# Fitting a nanobody to ribosome hibernation promoting factor

The surface covered by the nanobody was built mostly of beta strands, which offered an open backbone edge, exposed hydrophobic side chains and some charged groups. It belonged to ribosome hibernation promoting factor from Alphaproteobacteria. Nothing was measured: all structures and effects on binding were computed predictions.

Target sequence: MHLSVKGKQLDVGDALRTHVDESLTAIVGKYFGRPIEANVVFSREAHLFKADISVHVGRNILLQSNAEASEPYPAFDTAADKIAKRLRRYKRRLKDHHKGGDNGVDGAVAFETLPATNYILEAEPEDAHMDGHDEDTHDAVPASSGAGQDDSNQHVVIAEMTTAIDTLTVSEAVMRLDLAELPALMFRNRAHGGLNMIYRRQDGNVGWIDPAGSQGAGA

Starting nanobody: QVQLVETGGGLVQPGGSLRLSCTASGFDFEYFEMNWVRQAPGKGLEWLSGIDGETGSTYYVDSVKGRFTISRDNAKNTLYLQMNSLQPDDTAVYFCARIYSDGNGISLEQSYWGQGTQVTVSS

Here is the predicted structure of the unmutated complex.
């Protein structure tokens, strides 16, 4: 395993680096014969320490978690335990994915990626700077300042990046959503080639949007 | 510790060429997709090109396709960008990047960036 451990505005000592290495090697090694890279970032969040863990395993598997604690070791241990729990949850699906790869077939999935543009837009400004004057300009306020809360609001593109859309089954997409702690995932559905989206619902279930599902019923 | 160091920027006349280099260390370079991203003055980040580690497959944004060529030398842990037919609109800081992308979005915060190299295209 190639391990990178870094601190944002704090020093990471050799003892903590060794603990991270041993813990991640043990957790990931139970499920994968060759984890490729792990990155751990320690940072301060107000009065707490935060540990961000990212592990790339093979071409297709990304594991991500984070946690905060009053000390760096517990922050890391909590984040690492989240990864361990998810690997246990998806053990069977990970075996099926690994077993297909063991047959030497570089699945049809890898050659069907679709490039796409990923824009990052600056967040909408708050309306909090309205003066809240009692008369609020009711007497003849010109201009759309306070009344037109969006009149000066323009979306600024702060990044224009590319991403890849993989071809997956719904089951594989749900696993990826959970392992990487994603709020949503767009994918190309292997069954019909159409674009799908899955997302984490507030009730903890996974939502699934399939535009081609209504068309397939009519064909 | 991941480090990315860009070189090869400078001043060039319109229609000229430059070759950017990025030396990588602290990770298994051949395993990762590598990218070039630029930032014009007062503007956001613009992804330009990427190249797969093992396959060598290349990707370009339409605005640079045919003018820019990405390549890599895995034995030297070095990424390249050959830029031809440069125009004033290409003036920017050019970054070498290892970008985390999960098919749904990117994490600029978890990605690794070089310090960038200035490219200025002016007569």

Residues are numbered sequentially along each chain, without an antibody numbering scheme.

In the starting model, binder framework residues L45 and W47 paired their backbone with the target strand carrying I158 and E160. Binder V37, W47, I99 and I106 gathered around target M161, while binder I106 and L108 covered target I120 and binder D102 met target L182. In CDR1, Y31 and F32 rested on target I36 and E37, respectively. Salt bridges joined binder R98 to target E37 and binder E54 to target R59.

Each candidate was made from, and compared with, the best design so far, called the incumbent.

## Candidate 1: F27H+R98N

The predicted verdict on F27H+R98N was greatly reduced binding. Binder F27 had only grazed target H2 and E37, whereas R98 had formed the salt bridge to E37. The variant could not be placed reliably on the target. Asparagine is short and neutral, so loss of the bridge was a plausible cause, although the changes were not separated.

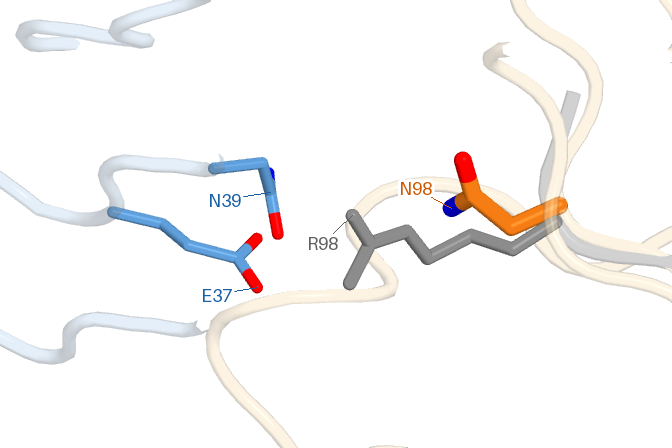
R98N is laid onto the earlier pose near target E37 and N39, with the old side chain gray, the new one orange and target residues blue. The close-ups each come from a single predicted structure, whose polar contacts are dashed; the text counts only contacts that most of the models share.

## Candidate 2: D102F+E109G

Swapping in D102F+E109G was expected to leave a much weaker binder. Binder D102 had rested on target L182, while E109 had no lasting partner. No dependable binding arrangement emerged. The bulky ring or the flexible glycine might have disturbed CDR3.

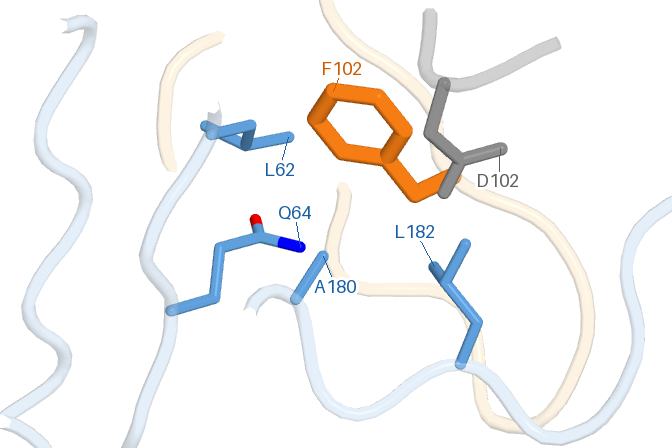
D102F is overlaid on the earlier pose beside target L62, Q64, A180 and L182.

## Candidate 3: Y31D+G105S

According to the prediction, Y31D+G105S bound far worse than the incumbent. Binder Y31 had covered target I36, and G105 had brushed target N118. The variant's position was uncertain, but a charged aspartate would be a poor substitute for an aromatic ring against isoleucine. The serine might also have contributed.

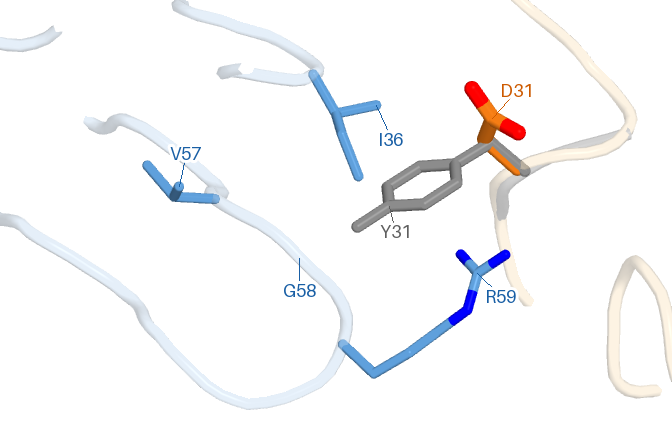
Y31D is overlaid on the earlier pose near target I36, V57, G58 and R59.

## Candidate 4: E109G

The predicted effect of E109G alone was much weaker binding. Binder E109 had made no persistent contact, yet the variant had no well-defined placement, so contacts did not explain the loss. Glycine may have loosened the loop. This change could have accounted for candidate 2, leaving the effect of D102F unknown.

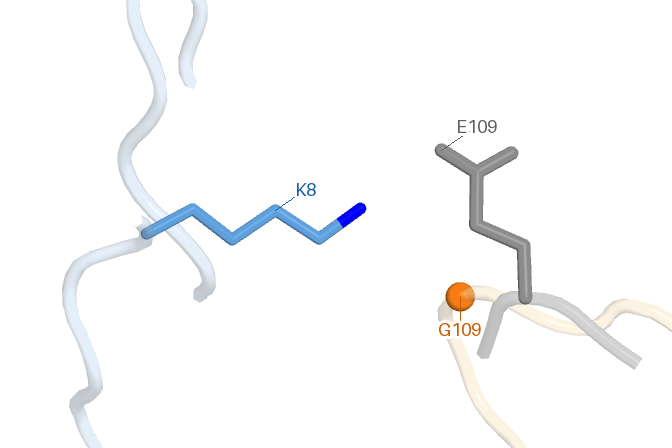
E109G is superimposed on the earlier pose with target K8.

## Candidate 5: N104S+L108V

For predicted binding, N104S+L108V was very harmful. Binder N104 had skimmed target T163 and P183 through M186, while L108 had leaned on target I120. No reliable complex was obtained. The shorter valine might have fallen short of I120, but neither change was isolated.

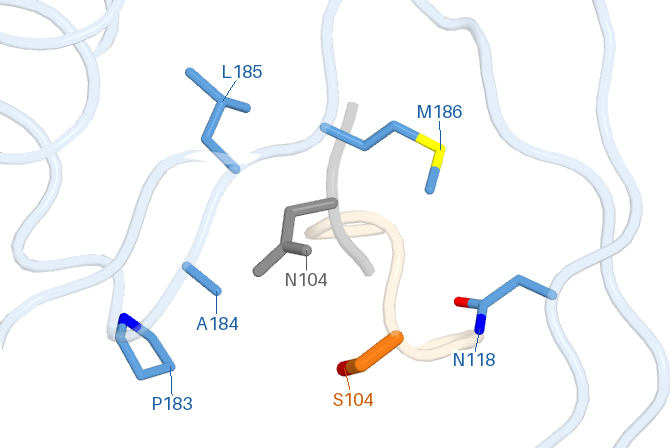
N104S is overlaid on the earlier pose near target N118 and P183 through M186.

## Candidate 6: Y100F+I106E

Y100F+I106E was a large computed regression from the incumbent. Binder Y100 had lightly touched target N39, S54 and H56, and I106 had nestled against target I120 and M161. The new pose was unresolved. A carboxylate in that hydrophobic patch was probably costly, though loss of the tyrosine hydroxyl could also have mattered.

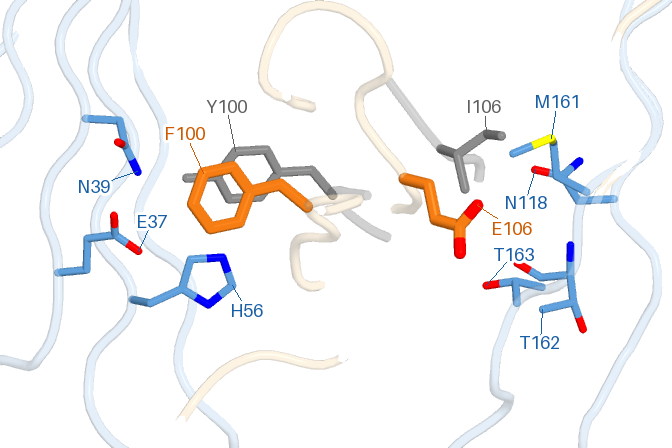
Y100F+I106E is laid onto the earlier pose near target residues including N39, H56, N118 and M161.

## Candidate 7: N104I+L108Y

For N104I+L108Y, the prediction was sharply reduced binding. Binder N104 had lain loosely near target A184 and its neighbors, and L108 had met target I120. With no trustworthy placement, crowding by tyrosine and loss of a polar group at 104 both remained possible explanations.

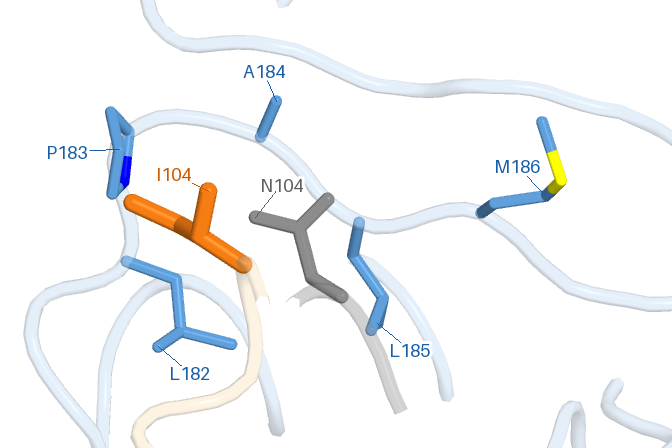
N104I is overlaid on the earlier pose beside target L182 through M186.

## Candidate 8: I99F+L108E

Introducing I99F+L108E was predicted to make the nanobody a far weaker binder. Binder I99 and L108 had supplied aliphatic contacts to target M161 and I120, respectively, and the variant found no convincing fit. Added bulk or added charge could have spoiled this nonpolar cluster.

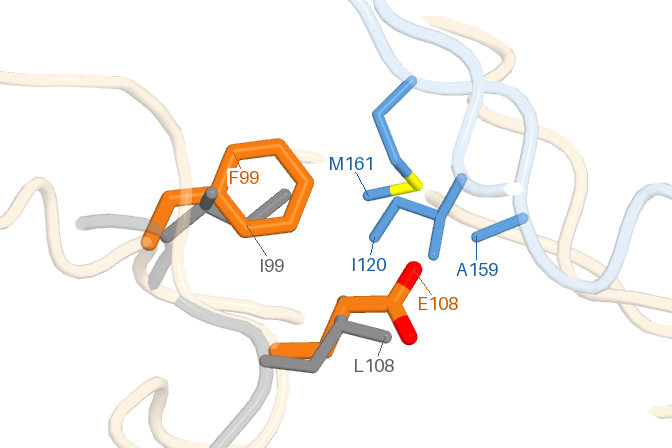
I99F+L108E is superimposed on the earlier pose with target I120, A159 and M161.

## Candidate 9: Y31L+F32L

As modelled, Y31L+F32L bound much less well than the incumbent. The binder's rings had lain against target I36 and E37, and the new contacts could not be assigned. Since leucine is also hydrophobic, the result suggested that ring size or flatness mattered at one or both positions.

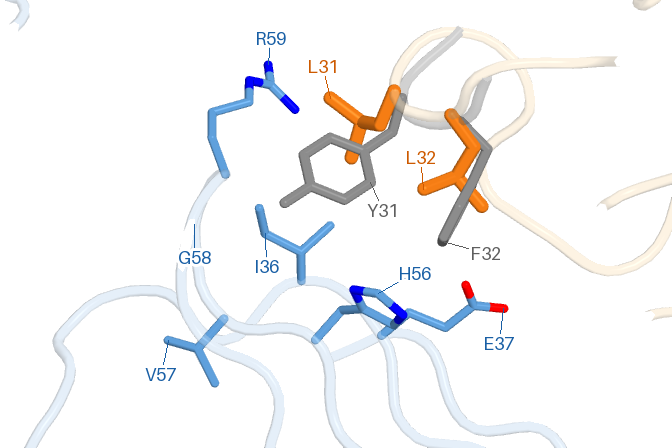
Y31L+F32L is laid onto the earlier pose near target I36, E37 and H56 through R59.

## Candidate 10: F32P+L108Y

The expected effect of F32P+L108Y was a steep fall in binding. Binder F32 had contacted target E37, and L108 target I120, but the variant settled into no clear orientation. Proline could have distorted CDR1, while the tyrosine had already appeared in unsuccessful candidate 7. The starting design remained the incumbent.

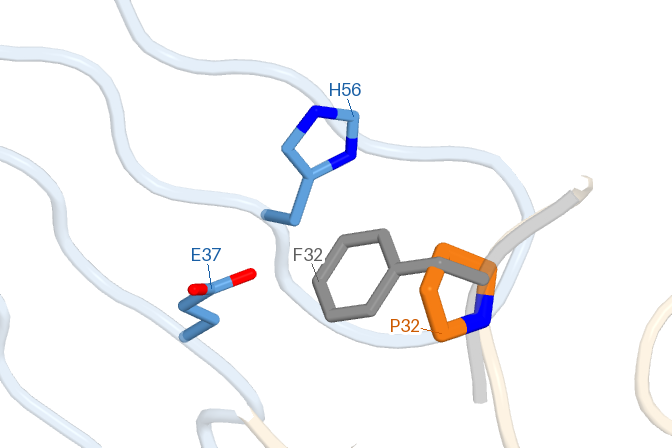
F32P is overlaid on the earlier pose beside target E37 and H56.

## Candidate 11: D102P+N104S

For modelled binding, D102P+N104S was highly beneficial. Binder P102 kept the contact with target L182, offering a nonpolar ring in place of a charge and perhaps stiffening the loop. Where N104 had made glancing contacts, S104 hydrogen-bonded to the backbone of target M186.

Neither change could take sole credit. N104S had also appeared in candidate 5, suggesting that L108V did the damage there or that serine needed the proline. This candidate became the incumbent.

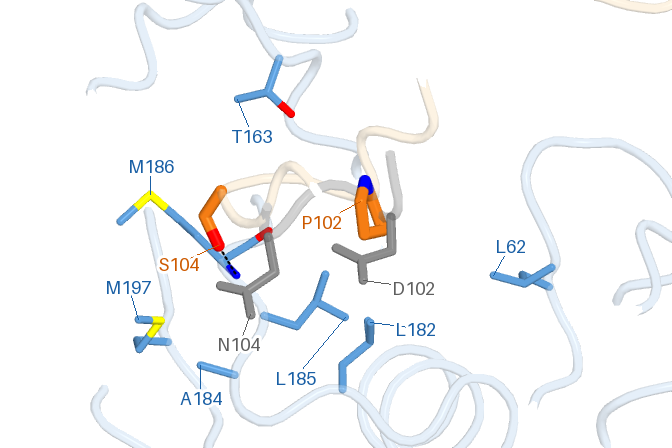
D102P+N104S is shown with target residues including T163, L182, A184 and M186.

## Candidate 12: S101H

S101H was predicted to be a probable step back from the new incumbent. Binder S101 had hydrogen-bonded to the backbone of target T162 and to T163, against which it also sat. H101 only grazed these residues, suggesting that a small hydroxyl fitted where an imidazole could not. Serine was retained.

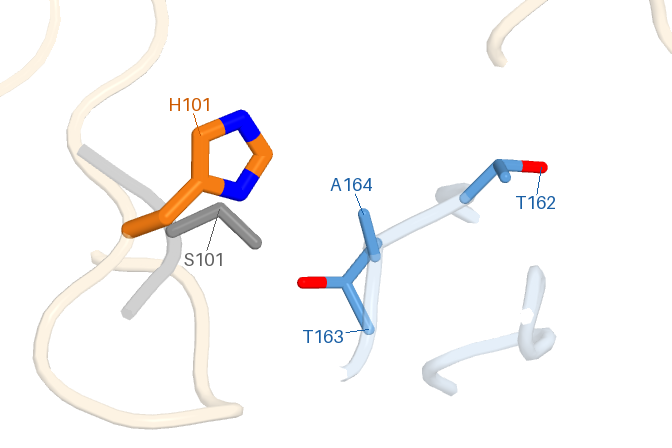
S101H is shown with target T162, T163 and A164.

## Candidate 13: G26D+G103Y

The computed verdict on G26D+G103Y was much reduced binding. Binder position 26 kept its backbone hydrogen bond to target H2. G103 had lightly met target T163, A164, L185 and M186, whereas Y103 hydrogen-bonded to the backbone of target N60 and pressed against L62, R176, A180, L182 and L185. These added contacts did not explain the loss. Either glycine might have allowed a backbone shape that larger residues resist.

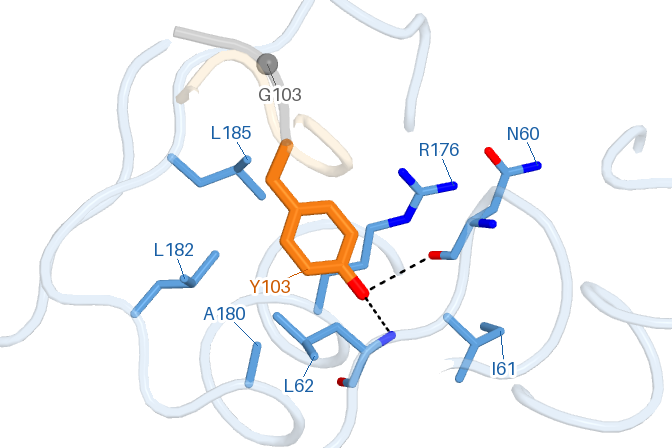
G103Y is shown with target residues including N60, L62, R176 and L182.

## Candidate 14: F32N+Q110N

Swapping in F32N+Q110N was expected to weaken binding greatly. In the incumbent, binder F32 lay across target I36, E37 and H56, while Q110 just reached target S54 and Q64. The variant could not be positioned with confidence. Loss of the broad ring seemed the likelier cause, consistent with candidates 9 and 10, although F32 was never changed alone.

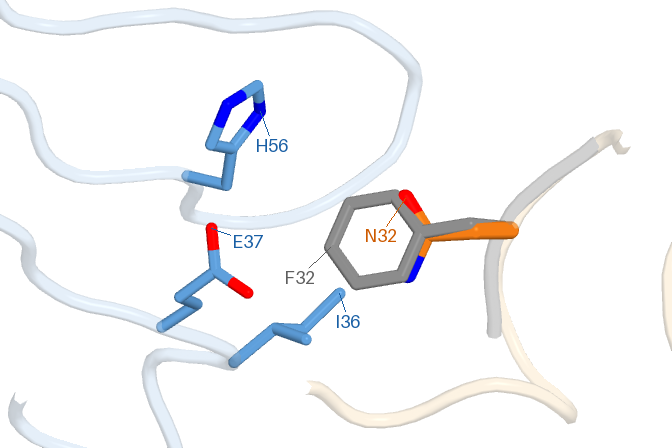
F32N is overlaid on the earlier pose near target I36, E37 and H56.

## Candidate 15: G105I

According to the prediction, G105I bound better than the incumbent. Binder G105 had brushed target N118, and I105 still only skimmed N118, T163 and A184. Its neighbors, however, gained contacts: S104 hydrogen-bonded to the backbone of target A164, I106 met target T163, and L108 reached target M161. The branched residue may therefore have helped indirectly, by restricting the loop's shape. G105I was carried forward.

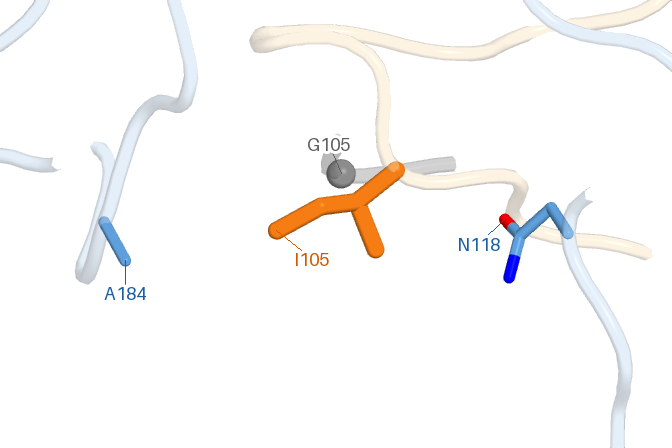
G105I is shown with target N118 and A184.

## Candidate 16: R98H

The predicted effect of R98H was far weaker binding. The binder's salt bridge to target E37 became a hydrogen bond. Binder Y31 shifted from target I36 to P35, and F32 lost target I36 and H56, although Y100 gained target H56 and P102 gained target L62. Histidine is shorter and mostly neutral, so arginine's reach and charge probably helped to seat this whole region.

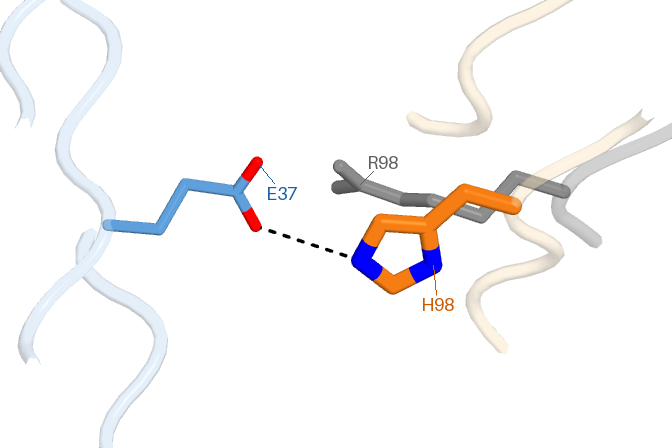
R98H is shown with target E37.

## Candidate 17: R98E+Y100R

For computed binding, R98E+Y100R was harmful. Binder E98 put a negative charge near target E37, where the salt bridge had been. Y100 had rested on target L62 and hydrogen-bonded to Q64; R100 instead formed a salt bridge with E37 and hydrogen-bonded to H56. CDR1 again lost its contacts with target I36 and H56. The relocated bridge may have partly offset the repulsion, but the incumbent stood.

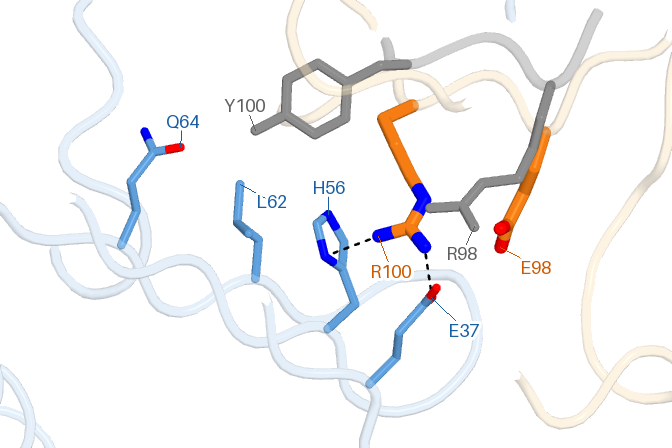
R98E+Y100R is shown with target E37, H56, L62 and Q64.

## The final design and the target's preferences

The best design was candidate 15, which carried D102P+N104S+G105I and was predicted to bind far better than the start.

Final nanobody: QVQLVETGGGLVQPGGSLRLSCTASGFDFEYFEMNWVRQAPGKGLEWLSGIDGETGSTYYVDSVKGRFTISRDNAKNTLYLQMNSLQPDDTAVYFCARIYSPGSIISLEQSYWGQGTQVTVSS

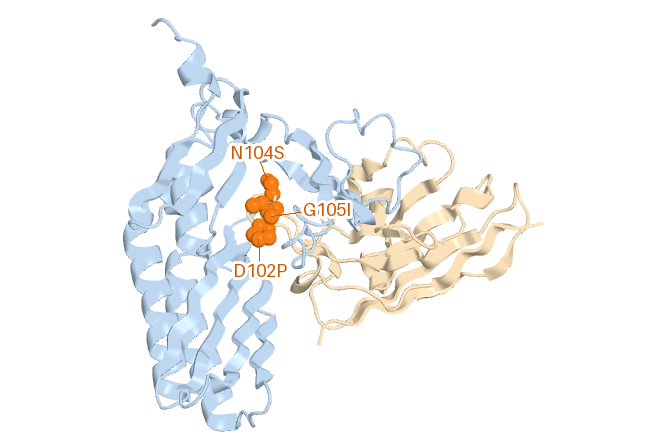
The final complex is shown with the target pale blue, the binder pale orange and the side chains of D102P+N104S+G105I as orange spheres.

The predictions favored a binder that paired with the target's strand edge through L45 and W47, which were never varied, and covered target M161 and I120 with the aliphatic cluster of I99, I106 and L108. They favored a long, positive side chain at binder 98 opposite target E37, and aromatic rings at 31 and 32 over target I36 and H56, although the rings were tested only in combined changes.

Elsewhere in CDR3, the preferred design had tyrosine at 100 against target L62 and Q64, proline at 102 against target L182, small hydroxyl side chains at 104 and probably 101, and isoleucine at 105. It kept G103, whose backbone bonded to that of target M186. The predictions argued against acidic residues on the hydrophobic contacts, loss of the positive charge at 98, glycine at 109, and adding bulk merely to gain contacts.